Side-chain replacements in a nanobody against a bacterial Wzy polymerase domain-containing protein

The target was a bacterial Wzy polymerase domain-containing protein, possibly a single domain of it: NYVLTQFEQSQPLNPELLKNVTNPLVWQDRFDWDIYSTYLNIGLHEQKAELIQPYIDWSLQIIQHKPRPAFYSNLILAYQGLGDTSRAQQIRREAEFLFPNQDFSTVQY

The starting design was a nanobody (VHH): QVQLQESGGGLVQPGGSLRLSCAASGTILKDNLTGWYRQAPGKERELVASISSSGIPIYAESVEGRFTISRDNVKNTLYLQMNSLKPEDTAMYYCRDIKVSSWGQGTQVTVSS

Structure prediction before any mutation:
Amino acid sequence: NYVLTQFEQSQPLNPELLKNVTNPLVWQDRFDWDIYSTYLNIGLHEQKAELIQPYIDWSLQIIQHKPRPAFYSNLILAYQGLGDTSRAQQIRREAEFLFPNQDFSTVQY
Amino acid sequence: QVQLQESGGGLVQPGGSLRLSCAASGTILKDNLTGWYRQAPGKERELVASISSSGIPIYAESVEGRFTISRDNVKNTLYLQMNSLKPEDTAMYYCRDIKVSSWGQGTQVTVSS
């Protein structure tokens, strides 16, 4: 699946890299889809909310101006990973509204 | 109970302008993600523009800089100002509110010399 594939492409966790990913200033200065997706994958796999929530906060700001299907897919997974089924369903409805020709029904944690 | 009524379409020459209106009853547009879609013959329906409850607009790349979405919260009406119209903009246009599952009848825009 998409989340596991990105995790398998990552090097073993480096404590300094993990510190950088959880630092809001580093995230604002060094956006990288591969990095964000990797940390979300790790957070979902290891059930670490501290890796999931910062991704959510950052990506919600991005999609206000530049929505893309992959951001919404990851947000659905992220909220499902936190157990927030209500927010995950809301994000799915927004994704289907904004991208009516994309299929989000298979996006499951 | 919820009704969305599109209007303002018509026949215009390339480079012309039209303003589409979407009058709503049974839902409060300012509270919801709302938007305009279009469908040309033989093509899939596509999002043209949306506006969030906080007023942030988003546009399809093909219309950026030419179309403007706006909302009159007093009249509970959504607008699409379309400038510099091209033949590629020819389509049936629909408005939607994220809380409403049904589609209206739409309003036809035809751009032709």

Numbering runs sequentially along each chain, without an antibody scheme. All structures and changes in binding were predicted by computation, and none was checked by measurement.

The binder's L33 (CDR1), Y37 (framework), R96 and I98 (both CDR3) gathered around the target's helical F97, with Y37 also hydrogen-bonding to its backbone. In the binder's framework, L47 lay against target L98, while E44 and the backbone of R45 hydrogen-bonded to target N101. The binder's CDR2 reached target Q64 and P67.

1. The first variant replaced D with N at CDR3 position 97, where the aspartate grazed target F97. Applied to the starting design, this was predicted to disfavor binding. The asparagine kept the same faint contact, so the interface did not explain the loss.

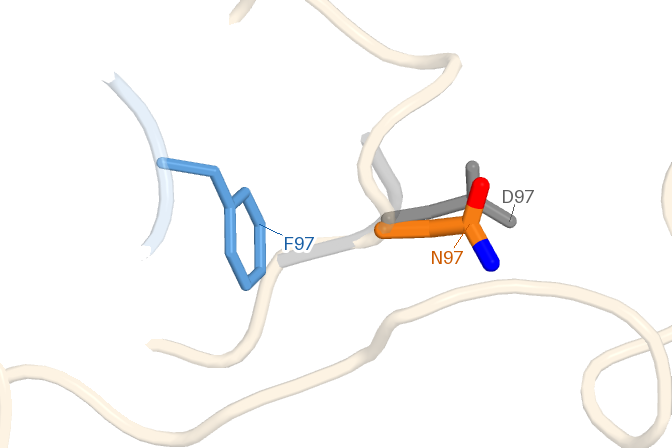
D to N at position 97 near target F97, with the old side chain gray, the new one orange and target residues blue. Each close-up shows one of several predicted models, with close polar atoms joined by dashes; the description keeps to bonds found in a majority of the models.

2. This variant combined L to G at position 33, G to R at 35 and I to T at 98. L33 had rested on target F97 and L98, G35 had brushed F97, and I98 had met target R93, E94 and F97. The predicted interaction was weaker than the starting design's, and no reliable pose emerged. Lost hydrophobic surface or crowding by arginine could have been responsible.

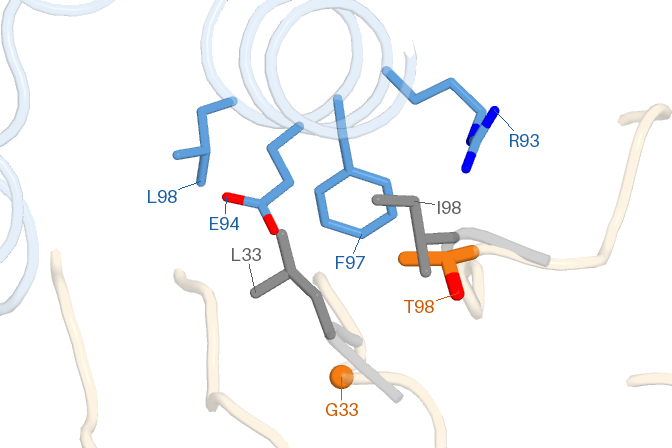
I to T at 98 and L to G at 33, overlaid on the earlier pose with target R93, E94, F97 and L98.

3. I became Y at CDR2 position 56, which had leaned on target Q64. The target was predicted to associate far less readily with this variant, whose placement was uncertain. The long aromatic side chain may not have fitted there.

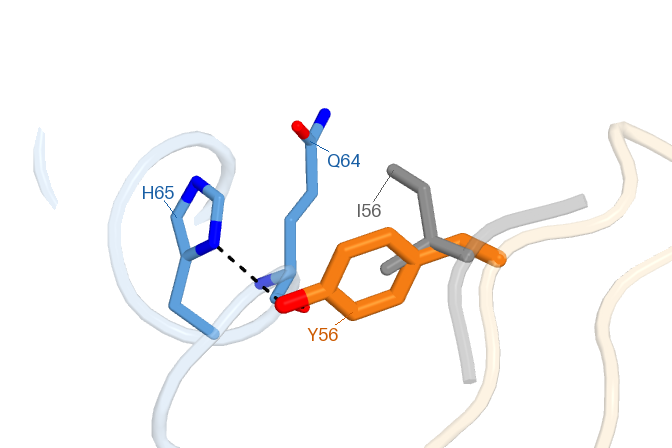
I to Y at 56, with target Q64 and H65.

4. L became I at position 33, against target F97 and L98. The replacement was expected to weaken binding greatly, and the binder found no dependable position. Isoleucine matches leucine in size but branches nearer the backbone, so shape probably mattered as well as hydrophobicity.

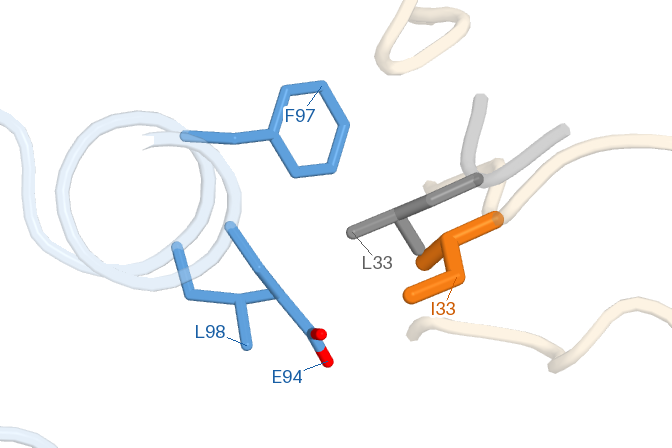
L to I at 33, with target E94, F97 and L98.

5. Three replacements came together: G to L at position 35, S to G at 50 and R to Y at 96. G35 had skimmed target F97, S50 had skimmed F97 and L98, and R96 had lain against F97. The predicted change in binding was a large decrease. With no trustworthy pose, the cause could not be assigned to any one replacement.

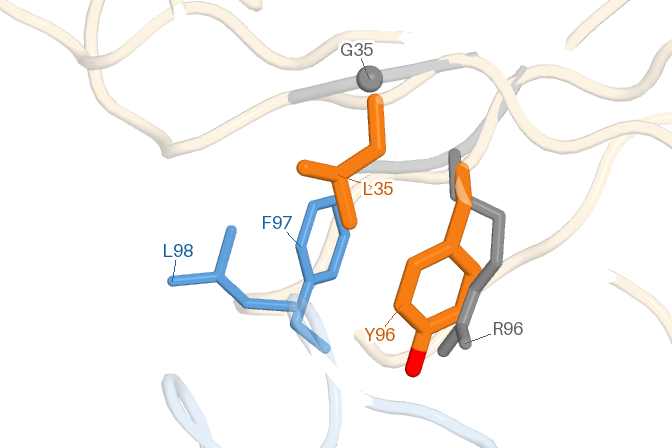
R to Y at 96 and G to L at 35, overlaid on the earlier pose with target F97 and L98.

6. R became D at position 96, alongside target F97. The modelled binder bound far worse than the starting design and had no settled orientation. Arginine's long, positively charged side chain can lie along an aromatic ring, a role that short, negative aspartate probably could not fill.

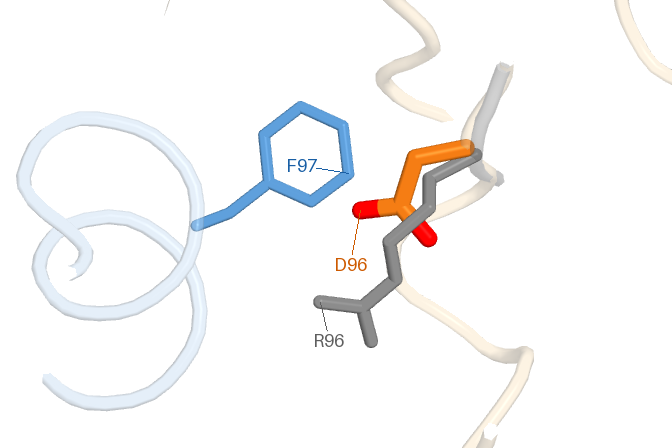
R to D at 96, overlaid on the earlier pose with target F97.

7. T became D at CDR1 position 34, which had only marginal contact with target F97. This was predicted to disfavor binding strongly, and the arrangement of the complex became uncertain. So faint a contact explained little; the threonine may instead have supported the binder's own structure.

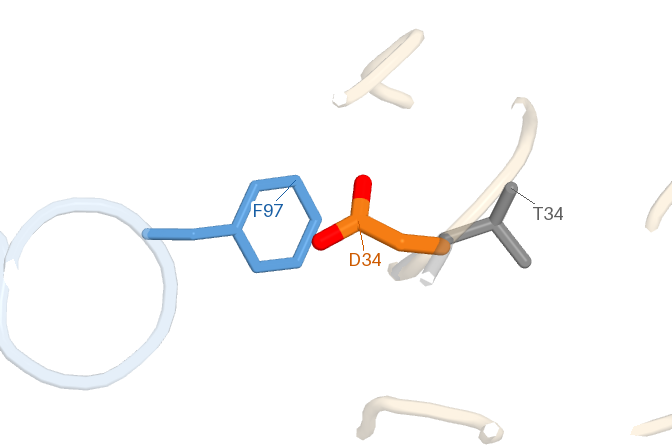
T to D at 34, overlaid on the earlier pose with target F97.

8. G became F at position 35, at the edge of target F97. The computed interaction was much weaker than the starting design's, without a reliable pose. Having no side chain, glycine probably left room for the target's ring.

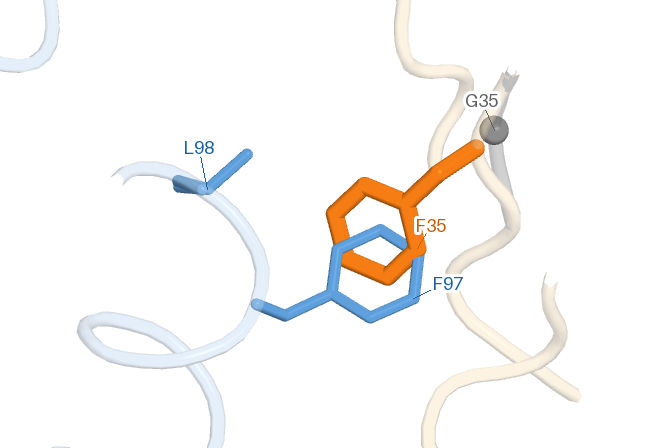
G to F at 35, overlaid on the earlier pose with target F97 and L98.

9. This variant combined D to E at position 31, S to F at 52 and P to I at 57, none of which had held a lasting target contact. It was predicted to associate more readily than the starting design and became the best design so far. In CDR2, F52 now lay against target Q64, E94 and L98, and S54 gained a hydrogen bond to Q64; E31 and I57 made no stable contact. The ring plausibly covered unused target surface, although its contribution was not isolated.

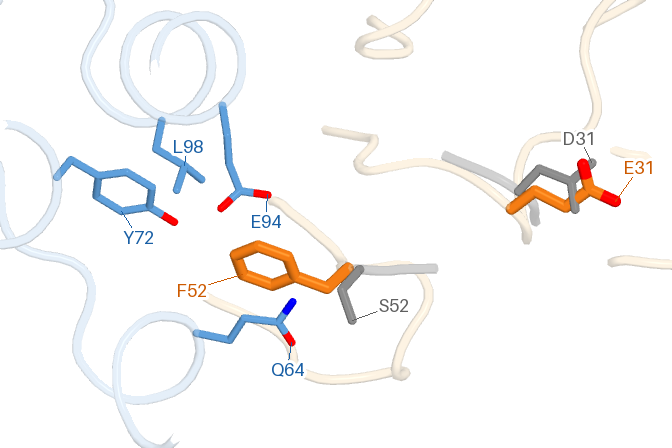
S to F at 52 and D to E at 31, with target Q64, Y72, E94 and L98.

10. T became N at position 34, still only grazing target F97. Relative to the best design so far, this was expected to weaken binding sharply, and no clear pose was found. Neutral asparagine fared like aspartate, suggesting that threonine's branched shape mattered more than charge.

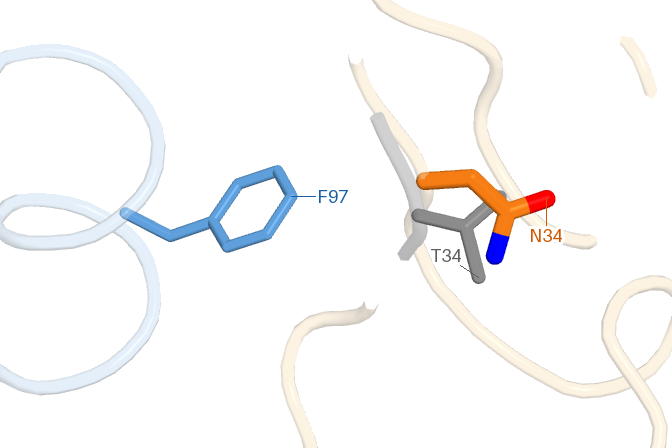
T to N at 34, with target F97.

11. S became G at position 54, where the serine had hydrogen-bonded to target Q64. The prediction was a large decrease in binding, with the binder's placement in doubt. Loss of the hydroxyl or a looser CDR2 could have accounted for it.

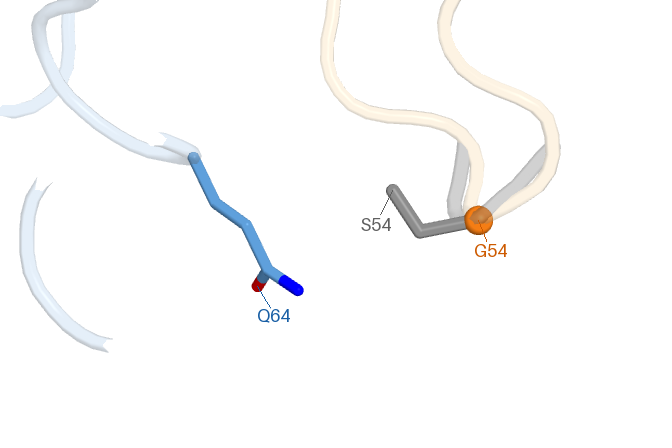
S to G at 54, with target Q64.

12. G became K at position 35, on the fringe of target F97. The variant was predicted to bind far worse than the best design so far and lacked a dependable pose. Flexible, charged lysine did no better than phenylalanine, again pointing to a shortage of space.

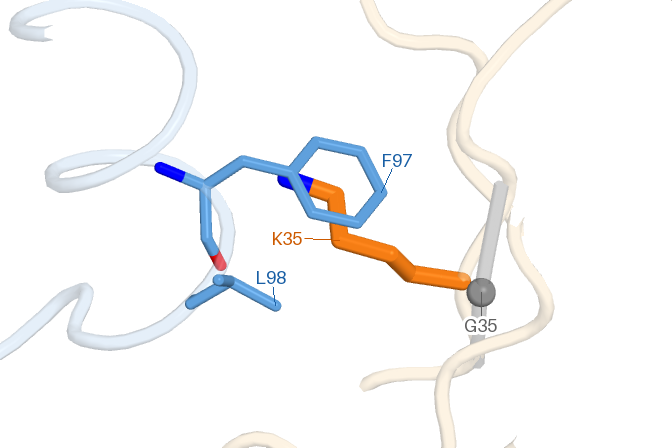
G to K at 35, overlaid on the earlier pose with target F97 and L98.

13. S became A at position 54, the hydrogen-bond partner of target Q64. In the model this strongly disfavored binding and left the orientation unresolved. Alanine lacks glycine's flexibility, so the missing hydroxyl was the likelier explanation for both results.

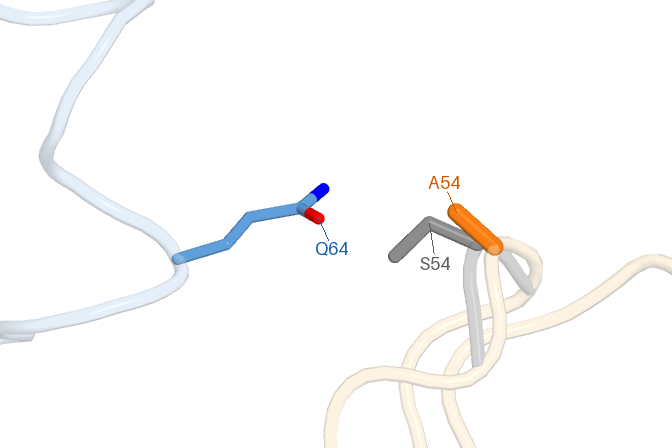
S to A at 54, overlaid on the earlier pose with target Q64.

14. I became W at CDR2 position 58, which had rested on target P67. The predicted interaction roughly matched that of the best design so far, and the replacement was not kept. Tryptophan still met P67, while binder Y37 lost contact with target P100. Extra bulk apparently fitted here but brought no net benefit.

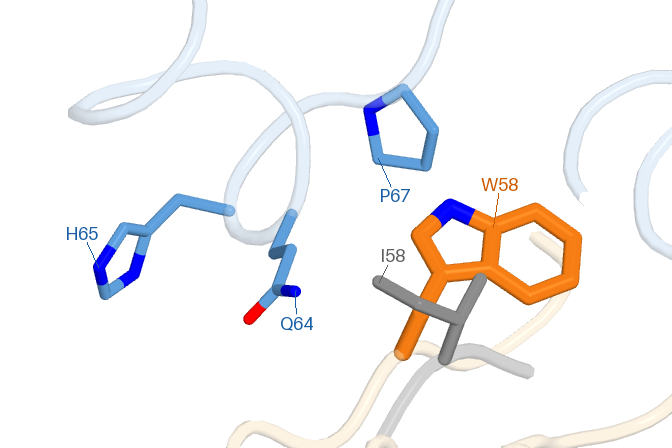
I to W at 58, with target Q64, H65 and P67.

15. R became F at position 96, beside target F97. The target was computed to associate far less readily with this variant, and no convincing pose emerged. An aromatic ring did not stand in for arginine, suggesting a need for its reach or positive charge.

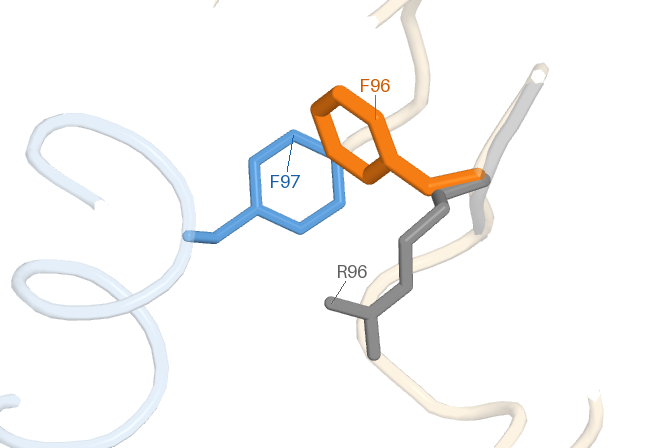
R to F at 96, overlaid on the earlier pose with target F97.

16. This variant combined F to L at position 52, I to V at 56 and D to E at 97. F52 had touched target Q64, E94 and L98, I56 had touched Q64 and H65, and D97 had brushed F97. Together they were expected to weaken binding. The pose shifted: L52 kept only L98, V56 kept only Q64, and E97 still brushed F97. The binder also lost the contacts of its L33, S54 and I98 with target L98, Q64 and E94, respectively. A new salt bridge from binder E61 to target R68 and a hydrogen bond from binder R96 to the target F97 backbone apparently did not compensate. The smaller CDR2 side chains may have loosened the fit.

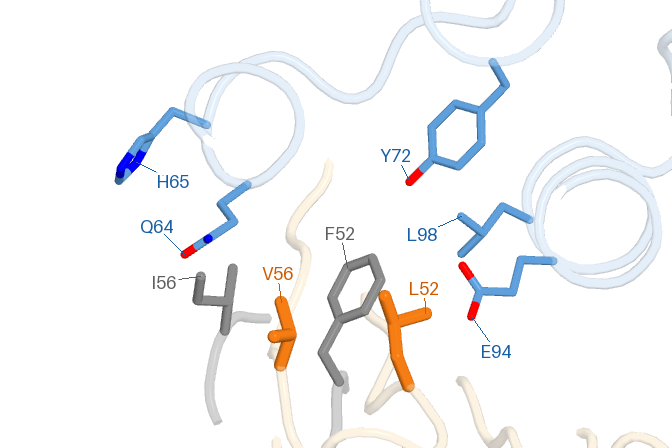
F to L at 52 and I to V at 56, with target Q64, H65, Y72, E94 and L98.

17. The replacements were I to T at position 58, R to Y at 96 and I to F at 98. I58 had met target P67, R96 had met F97, and I98 had met R93, E94 and F97. Predicted binding fell steeply, and the pose was unreliable. Losing R96 may have sufficed, given the single replacements there, so little could be concluded about the other two.

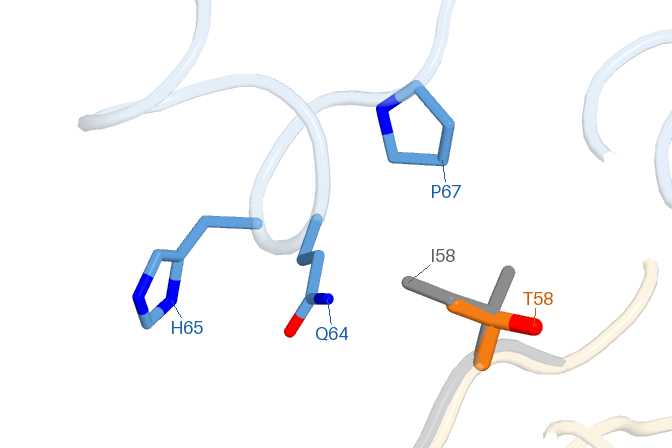
I to T at 58, overlaid on the earlier pose with target Q64, H65 and P67.

18. K became N at CDR3 position 99, which had no persistent target contact. The variant was predicted to bind better than the best design so far and took its place. The asparagine made no persistent contact either, so the contacts left the gain unexplained.

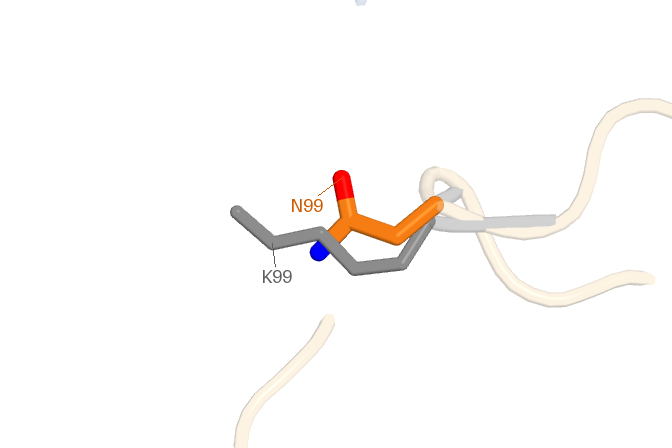
K to N at 99, with no target residue near enough to be drawn.

19. I became N at position 58, against target P67. Applied to the best design so far, this was predicted to favor binding, and it was kept. The asparagine still touched P67 and added a hydrogen bond to the backbone of target Q64. Its amide probably supplied a polar partner that isoleucine could not.

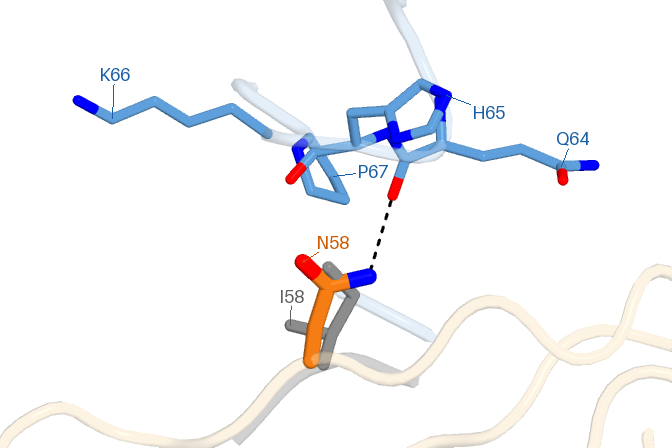
I to N at 58, with target Q64, H65, K66 and P67.

That variant was the best overall, carrying E31, F52, I57, N58 and N99: QVQLQESGGGLVQPGGSLRLSCAASGTILKENLTGWYRQAPGKERELVASIFSSGIINYAESVEGRFTISRDNVKNTLYLQMNSLKPEDTAMYYCRDINVSSWGQGTQVTVSS

It was predicted to bind far better than the starting design, with a confidently modelled interface in which binder N99 now hydrogen-bonded to target R93.

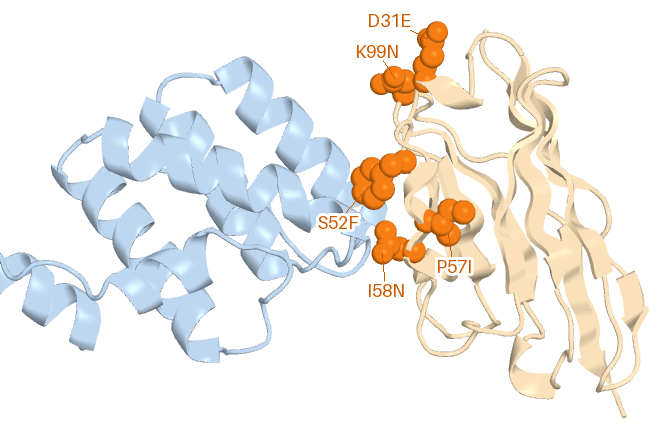
The final complex, with the target pale blue, the binder pale orange and side chains that differ from the start as orange spheres.

The predictions favored a close fit around the target's F97 and L98, using leucine at binder position 33, arginine at 96 and room left by glycine at 35. Binder I98 completed this patch, though it was never varied alone. Binder Y37, E44, R45 and L47 held the target stretch from F97 to N101 and were never varied.

Around target Q64, the predictions favored a serine hydroxyl at binder position 54, a mid-sized aliphatic side chain at 56 and an amide at 58 to meet the target backbone. Phenylalanine at 52 spanned target Q64, E94 and L98, though the evidence for it came from combined replacements. Asparagine was preferred to lysine at 99.

The predictions argued against adding bulk at binder position 35, moving the branch at 33, placing tyrosine at 56, removing the hydroxyl at 54, or replacing R96 with an acidic or aromatic residue. They also favored keeping binder T34 and D97, although both made only faint contact with the target.